Client: Which surface of the target does this minibinder cover?

Consultant: Its two helices lie across a mostly helical face of PhoU, a phosphate-specific transport system accessory protein from Planctomycetia. That face runs from a small loop, over a hydrophobic patch, to a cluster of charged side chains.

Client: Here is the target: MKALQSNLRSIEDAICQQADRAESMIRSAYRGLCERCLGTADEVRSMEVQINDLEVLIEERCLTLLALQQPVASDLRRVAAALKINADLERIADLALKLAERTESLIDYPEVLIPTKLSEMVLWAIGMVQDAKQAFVANDPQLAREVCRRDSELDEMNRAVIDELVATMEANPHQVSMYLHVFSASRIVERIGDHATNIAEDVEYVVEGEITRHRSGKTAGRASA

And the starting binder: HHRTGGEARAALERYRRESAEILPIASEIAQDYIKEGGEKEAWFLKLLMRIVANAISKLAAEL

Structure prediction before any mutation:
């Protein structure tokens, strides 16, 4: 029993480190995109290798724990959530790398302006990743639900950015190839938010023992509130 | 109004060049979308295709 809890804590601590790395990758990727700096793209590429290596080790630890220690009830939920959160963090890291690669695509086009709303989306998505991690650390389902609610605002921001980009490309047919890279970046940031929401839903599952993927944002009216 | 043979050739070369730049970028975006697991919601790919078609149409209208 002490070995099970020690192993669970070790896995969860490694997941928190992965979340911190993923956040750092998003910040560096966006800064590099805005500043047209290829050095940050190489840094993000290096961090992505590190996350991928640790993702494999975390998955192996989870599967070994399941095979050898056979956790039940809430401990089984913790391992199941750890496996799912680990996968979502790898997806966030991959998306951050793709965001950094937009710098390589836009390096020769300084005339292309990054929409202000895209900057707001990035900060919003970073906040969602931070709070999903914090909800996981604290086993805080209220913070997790707040992360899920924030996804609707990110979706609205993405719609506004996409509408602006479509109008810009329609008015500037000779710049469409350039603005398609910004269009791709907006989609990437929205997907980062989606994965942060998945992490928050897994925290709710661990704490409350129910799957919340399709909740419409309405709270279930918890009697203990 | 008359366009010279040199101007017509330059316009066609610009059209071909810019159209050739758009298509690979759109293909890359579509491939990333498919890889990310967006197979059940086709609205993004439909929007991307409309953006591409509209751009090519507007570029062609300048010929």
């Amino acid at each position: 029993m002490k070995a099970l809890q020690s192993n669970l804590r070790s896995i969860e601590d490694a997941i928190c480190q992965q979340a911190d790395r993923a956040e750092s990758m998003i910040r560096s990727a966006y800064r590099g995109l805005c500043e047209r700096c290829l050095g940050t793209a190489d840094e993000v590429r290096s961090m992505e290798v590190q996350i991928n290596d640790l993702e494999v080790l975390i998955e192996e630890r989870c599967l070994t724990l399941l095979a050898l220690q056979q956790p039940v009830a809430s401990d089984l939920r913790r391992v199941a959530a750890a496996l799912k959160i680990n996968a979502d963090l790898e997806r966030i890291a991959d998306l951050a790398l793709k965001l950094a690669e937009r710098t390589e695509s836009l390096i020769d086009y300084p005339e292309v302006l990054i929409p202000t709303k895209l900057s707001e989306m990035v900060l919003w998505a970073i906040g969602m990743v931070q709070d999903a991690k914090q909800a996981f650390v604290a086993n805080d389902p209220q913070l997790a639900r707040e992360v899920c609610r924030r996804d609707s605002e990110l979706d609205e921001m993405n719609r506004a950015v996409i509408d602006e980009l479509v109008a810009t490309m329609e008015a500037n047919p000779h710049q469409v190839s350039m603005y398609l890279h910004v269009f791709s970046a907006s989609r990437i940031v929205e997907r980062i938010g989606d994965h942060a929401t998945n992490i928050a839903e897994d925290v709710e599952y661990v704490v409350e023992g129910e799957i919340t993927r399709h909740r419409s944002g309405k709270t279930a009216g918890r009697a203990s509130a | 109004h008359h366009r010279t043979g040199g101007e017509a050739r330059a316009a066609l070369e610009r059209y071909r060049r810019e159209s050739a730049e758009i298509l690979p970028i759109a293909s890359e975006i579509a491939q990333d979308y498919i890889k990310e697991g967006g197979e059940k919601e086709a609205w993004f790919l439909k929007l991307l295709m409309r953006i591409v078609a509209n751009a090519i149409s507007k570029l062609a209208a300048e010929l």

Consultant: All structures and binding effects here are computed estimates, and only experiments could confirm them. Residues we name with numbers up to 63 are the binder's; higher numbers are the target's.

Client: The first step is Ala10Glu/Tyr15Phe/Tyr33Asn. What does it do?

Consultant: In the first helix, Tyr33 rests against Arg187, while Ala10 and Tyr15 make no lasting target contact. The trio is predicted to boost binding and becomes the working design. Asn33 hydrogen-bonds to Arg187, and Lys40 gains a salt bridge with Asp155. These polar links may help, though no single mutation can take the credit.

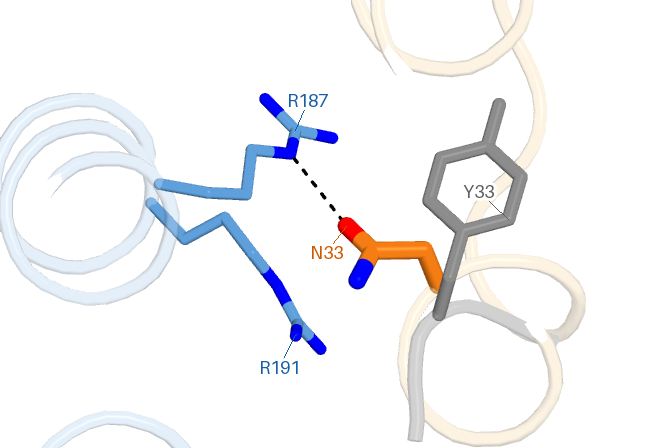
Tyr33Asn is shown near Arg187 and Arg191, with the old side chain gray, the new one orange and target residues blue. Each close-up shows one of several predicted models, with close polar atoms joined by dashes; some don't hold up in repeat predictions, and the text doesn't count them.

Client: What about Phe44Tyr, in the second helix?

Consultant: Phe44 lies against Phe183 and Arg187. The tyrosine version is expected to be a stronger binder, so it carries forward. The ring keeps both contacts and adds a hydrogen bond to Asn158, probably because its hydroxyl suits the polar rim of the hydrophobic patch.

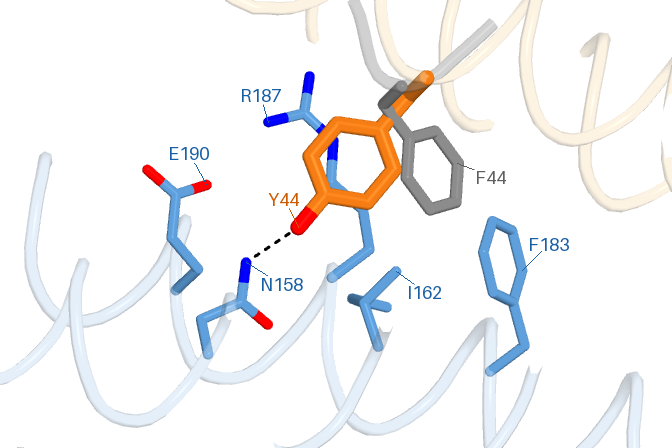
Phe44Tyr is shown with target Asn158, Ile162, Phe183, Arg187 and Glu190.

Client: And Arg3Leu/Trp43Tyr/Asn54Asp?

Consultant: Arg3, in a loop, has no regular partner; Trp43 grazes Ile162, and Asn54 grazes Glu170. Predicted binding hardly moves, and the working design stays. Asp54 puts a negative charge near Glu170, while Lys40 gains a salt bridge with Asp194, so the effects may cancel.

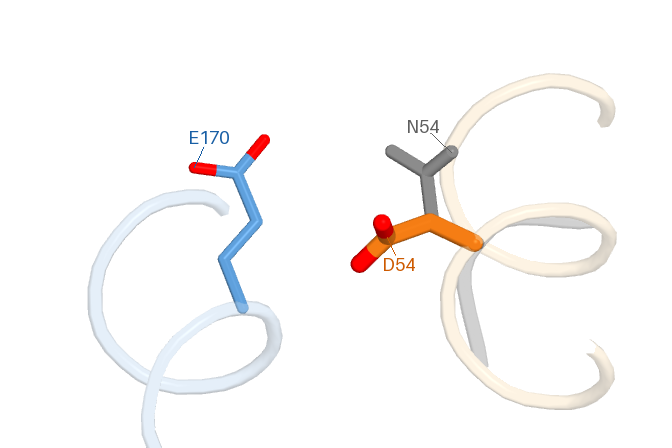
Asn54Asp is shown beside target Glu170.

Client: How does Pro24Arg/Trp43Tyr fare?

Consultant: Pro24 has no stable target contact, and Trp43 only brushes Ile162. This pair is predicted to boost binding and joins the working design. Neither new side chain holds the target. Elsewhere, Lys35 gains a salt bridge with Asp94 and Glu21 meets Ser177, although Asn33 loses its hydrogen bond. Removing a proline may steady the first helix, but that mutation is not tested alone.

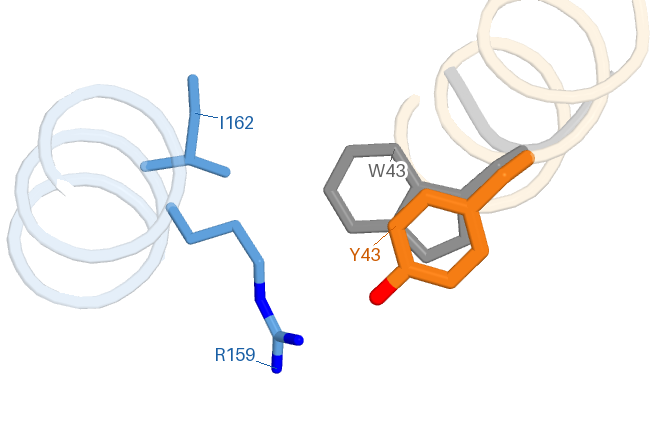
Trp43Tyr is shown with target Arg159 and Ile162.

Client: What happens with Leu48Ala?

Consultant: Leu48 makes only glancing contact with Leu180. Shrinking it is predicted to diminish binding, so leucine stays. Ala48 contacts Phe183, but Ile51 loses that ring and Ile29 loses Ser184. The leucine probably supports the packing of its neighbors.

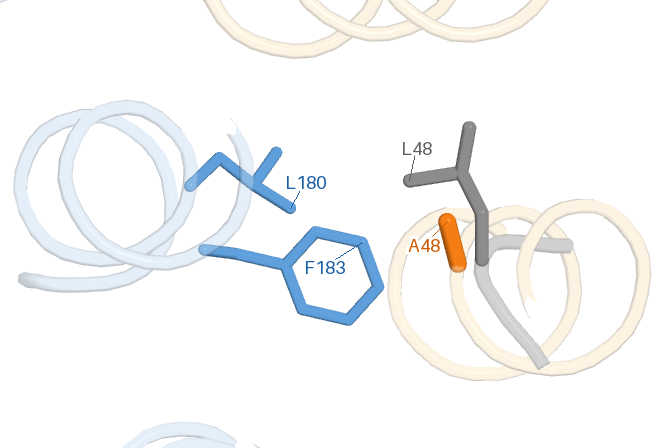
Leu48Ala is shown with target Leu180 and Phe183.

Client: Next is Glu28Asp/Asn54His/Lys58Thr.

Consultant: Glu28 forms a salt bridge with Arg102, Asn54 skims Glu170, and Lys58 hydrogen-bonds to the Glu170 backbone while touching Pro173. Binding is expected to stay level, and nothing is adopted. Both polar links go, but His54 settles against Glu170 and Thr58 retains Pro173, which may compensate.

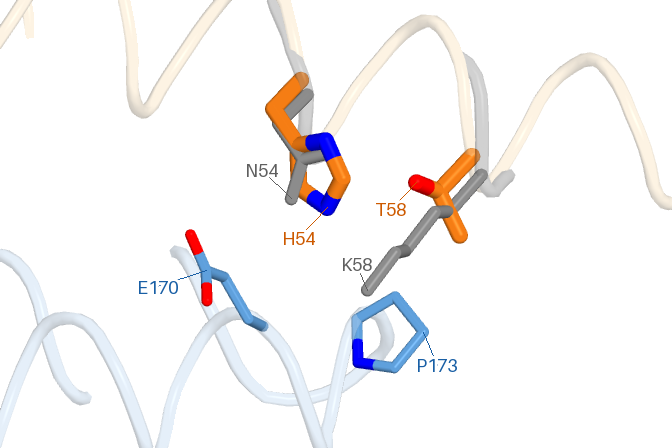
Lys58Thr and Asn54His are shown with target Glu170 and Pro173.

Client: What comes of Ile29Ser/Ala55Leu/Glu62Arg?

Consultant: Ile29 covers Leu180, Phe183 and Ser184, Ala55 meets Val176, and Glu62 hydrogen-bonds to His174. This variant is expected to be a far weaker binder and is dropped. It has no reliable modelled placement, so its contacts cannot be read. Serine may strip away hydrophobic packing, or leucine may crowd a space that fits alanine.

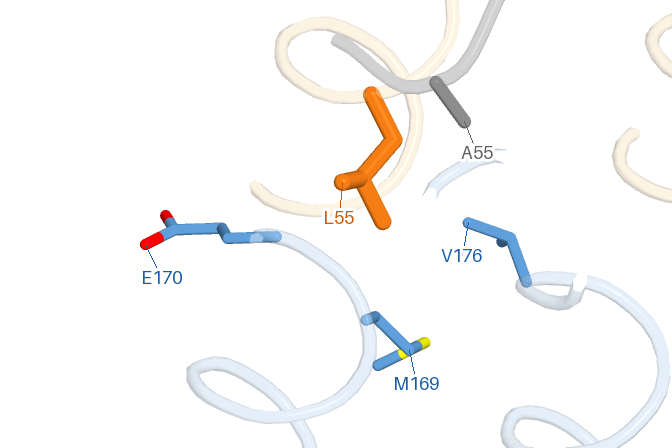
Ala55Leu is shown with target Met169, Glu170 and Val176.

Client: And Glu62Pro?

Consultant: Glu62, near the binder's end, leans on and hydrogen-bonds to His174 in the target's loop. The swap leaves predicted binding essentially unchanged and is not kept. Proline makes no lasting contact, suggesting this link is dispensable.

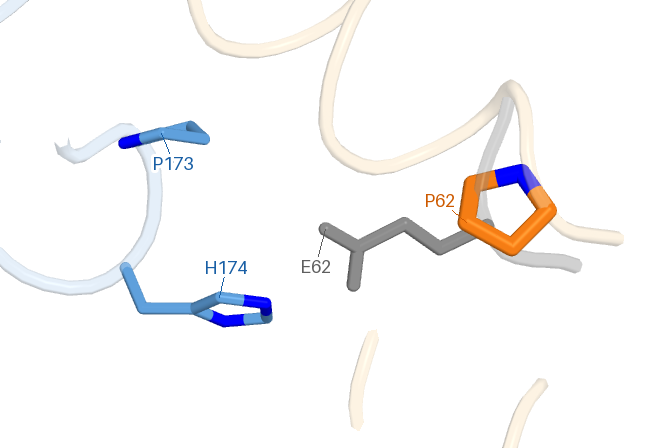
Glu62Pro is shown with target Pro173 and His174.

Client: What does Ile29Leu/Asp32Trp do?

Consultant: Ile29 sits on the hydrophobic patch, and Asp32 forms salt bridges with Lys98 and Arg102. Together the mutations are predicted to diminish binding, so both are set aside. Leu29 keeps only Ser184. Trp32 spreads over Leu95, Lys98, Ile188 and Arg191, but its salt bridges vanish, as do those of Glu28 and Lys35. Added bulk apparently cannot replace the lost packing and charge pairing.

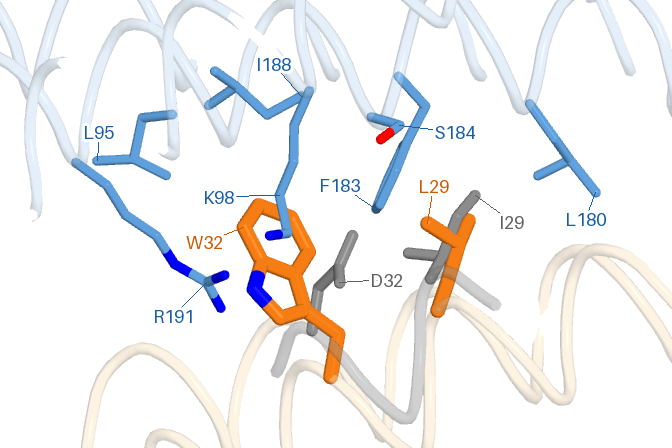
Asp32Trp and Ile29Leu are shown with target Leu95, Lys98, Leu180, Phe183, Ser184, Ile188 and Arg191.

Client: How about Arg14Leu?

Consultant: Arg14 lies along His174 and hydrogen-bonds to it. No real change in binding is predicted, and arginine remains. Leucine scarcely reaches the histidine, so that bond seems to add little.

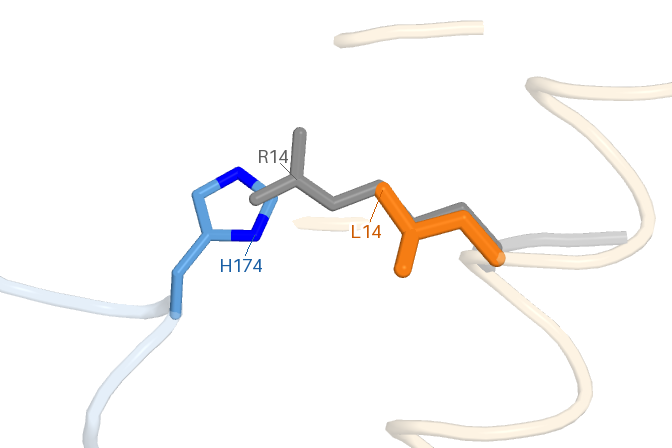
Arg14Leu is shown beside target His174.

Client: Then Ile22Val/Leu59Tyr?

Consultant: Ile22 touches Val176 and Ser177; Leu59 touches Pro173 and His174. The result is expected to bind about equally well and is not adopted. Both keep their partners, which likely explains the tie. Tyr59 adds a hydrogen bond to the Pro173 backbone, while Glu21 and Glu62 lose some packing.

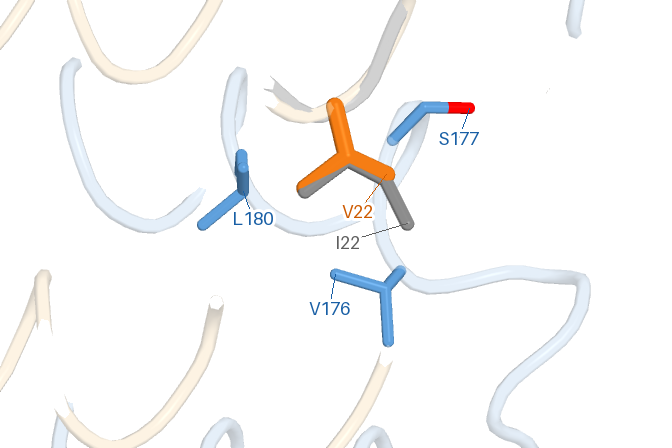
Ile22Val is shown with target Val176, Ser177 and Leu180.

Client: What if the charge is reversed, with Arg14Glu?

Consultant: This also replaces the arginine bonded to His174. Predicted binding holds steady, as does the working design. Glu14 makes no regular target contact, further evidence that this position is tolerant.

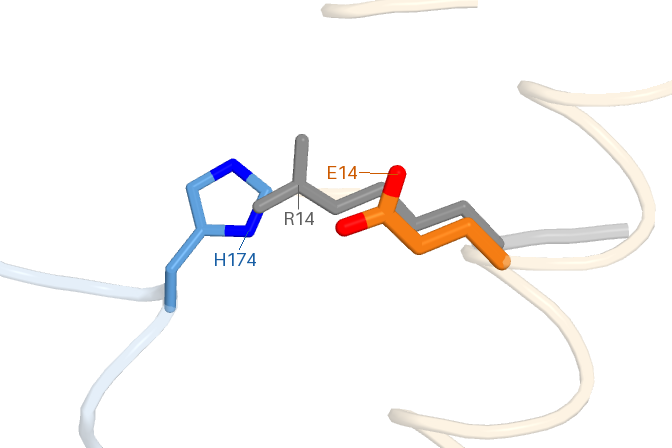
Arg14Glu is shown beside target His174.

Client: What about Lys40Glu/Leu47Ser/Ile51Leu?

Consultant: Lys40 pairs with Asp155, Glu190 and Asp194. Leu47 rests on Val166, and Ile51 on Val166, Met169 and Phe183. A weaker binder is expected, so none is retained. Glu40 faces like charges, Ser47 nearly loses Val166, and Leu51 keeps only Met169. Repulsion and thinner packing could both contribute.

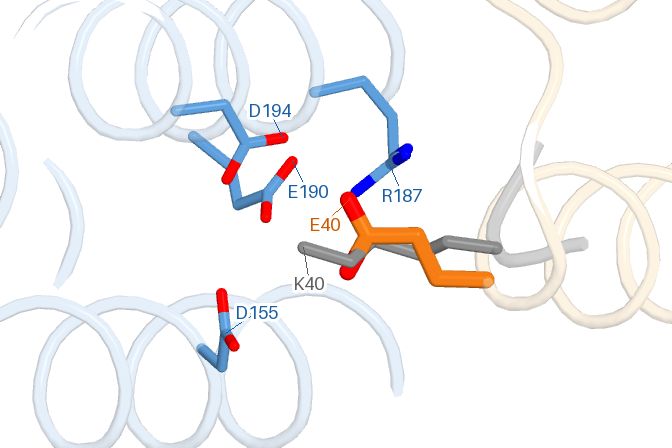
Lys40Glu is shown with target Asp155, Arg187, Glu190 and Asp194.

Client: And Glu28Asp by itself?

Consultant: Glu28 reaches Arg102 through a salt bridge. The mutation is predicted to be neutral and is left out. The shorter aspartate hardly reaches Arg102, so the bridge looks optional, perhaps because Asp32 also pairs with that arginine.

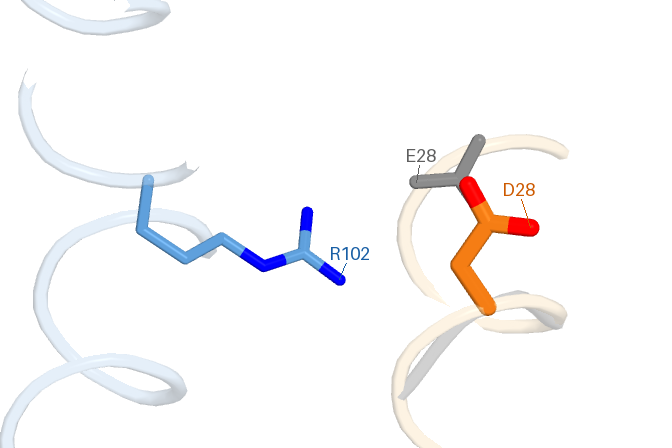
Glu28Asp is shown beside target Arg102.

Client: How does Ile25Ser/Asp32Tyr/Tyr44Glu turn out?

Consultant: Ile25 contacts Ser177, Leu180 and His181, and Asp32 pairs with Lys98 and Arg102. Tyr44 bonds to Asn158 and lies against Ile162 and Arg187. The set is predicted to diminish binding sharply and is discarded. Ser25 keeps only Leu180, and Tyr32 touches Lys98 and Arg191 without salt bridges. Glu44 pairs with Arg187 and Arg191, but sits near Glu190 and loses Asn158 and Ile162. The combined losses probably outweigh the new charge pairs.

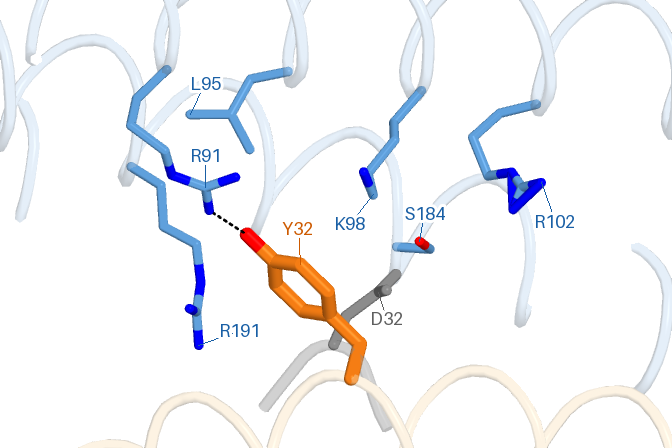
Asp32Tyr is shown with target Arg91, Leu95, Lys98, Arg102, Ser184 and Arg191.

Client: What about Arg14Val/Ile29Lys?

Consultant: Arg14 bonds to His174, and Ile29 covers Leu180, Phe183 and Ser184. This is expected to be a weaker binder, so the working design stands. Val14 only brushes His174. Lys29 leaves Leu180 and Phe183 and brings positive charge near Arg102. Since position 14 tolerates other changes, lysine is the likelier cause.

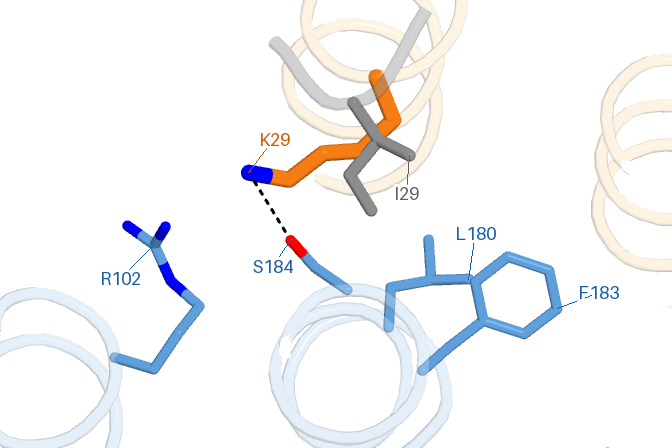
Ile29Lys is shown with target Arg102, Leu180, Phe183 and Ser184.

Client: And Arg14Lys/Glu18Asp?

Consultant: Both original residues hydrogen-bond to His174. Predicted binding is much the same, and neither mutation is kept. The shorter side chains only skim the histidine, suggesting that even these bonds together matter little.

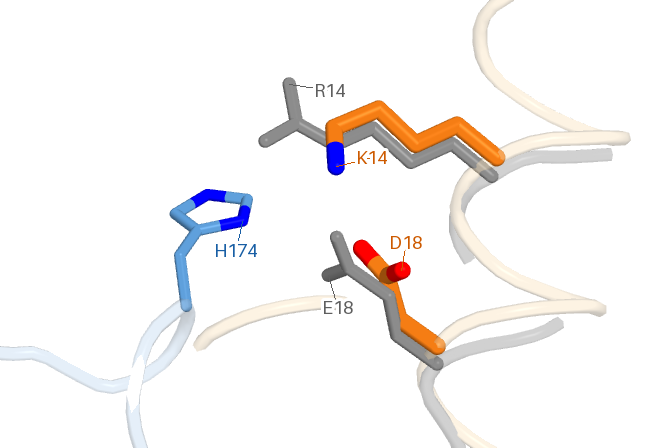
Glu18Asp and Arg14Lys are shown with target His174.

Client: Which design is best overall?

Consultant: The working design from step four, carrying Ala10Glu/Tyr15Phe/Pro24Arg/Tyr33Asn/Trp43Tyr/Phe44Tyr. It is expected to be a far stronger binder than the start, with a confidently modelled interface.

Its sequence is: HHRTGGEAREALERFRRESAEILRIASEIAQDNIKEGGEKEAYYLKLLMRIVANAISKLAAEL

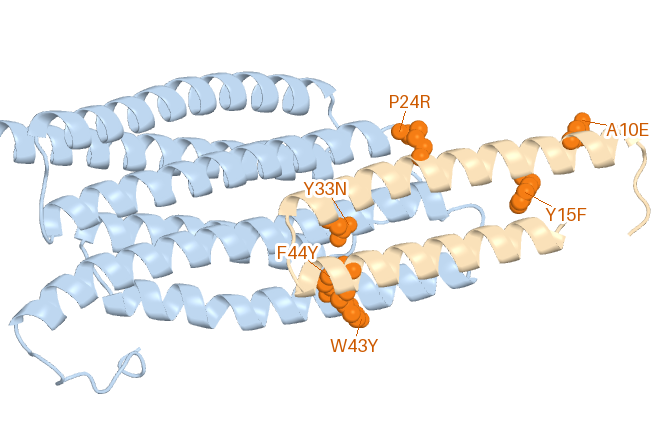
The whole final complex is shown with the target pale blue, the binder pale orange and side chains that differ from the start as orange spheres.

Client: So what does this target want from a binder?

Consultant: The predictions favor hydrophobic side chains over Val166, Met169, Leu180 and Phe183, supplied by Ile25, Ile29, Leu47 and Ile51 and supported by Leu48. They favor tyrosine at 44, reaching Asn158, and matched charges: Asp32 toward Lys98 and Arg102, and Lys40 toward Asp155, Glu190 and Asp194. Only positions 44 and 48 among these are tested singly, so the rest is less certain.

Hydrogen bonds to His174 and the Glu28 salt bridge appear negotiable. The predictions argue against shrinking Leu48 and, more tentatively, against polar residues on the hydrophobic patch, replacing Ile29, aromatics at 32, bulk at 55 and negative charge at 40.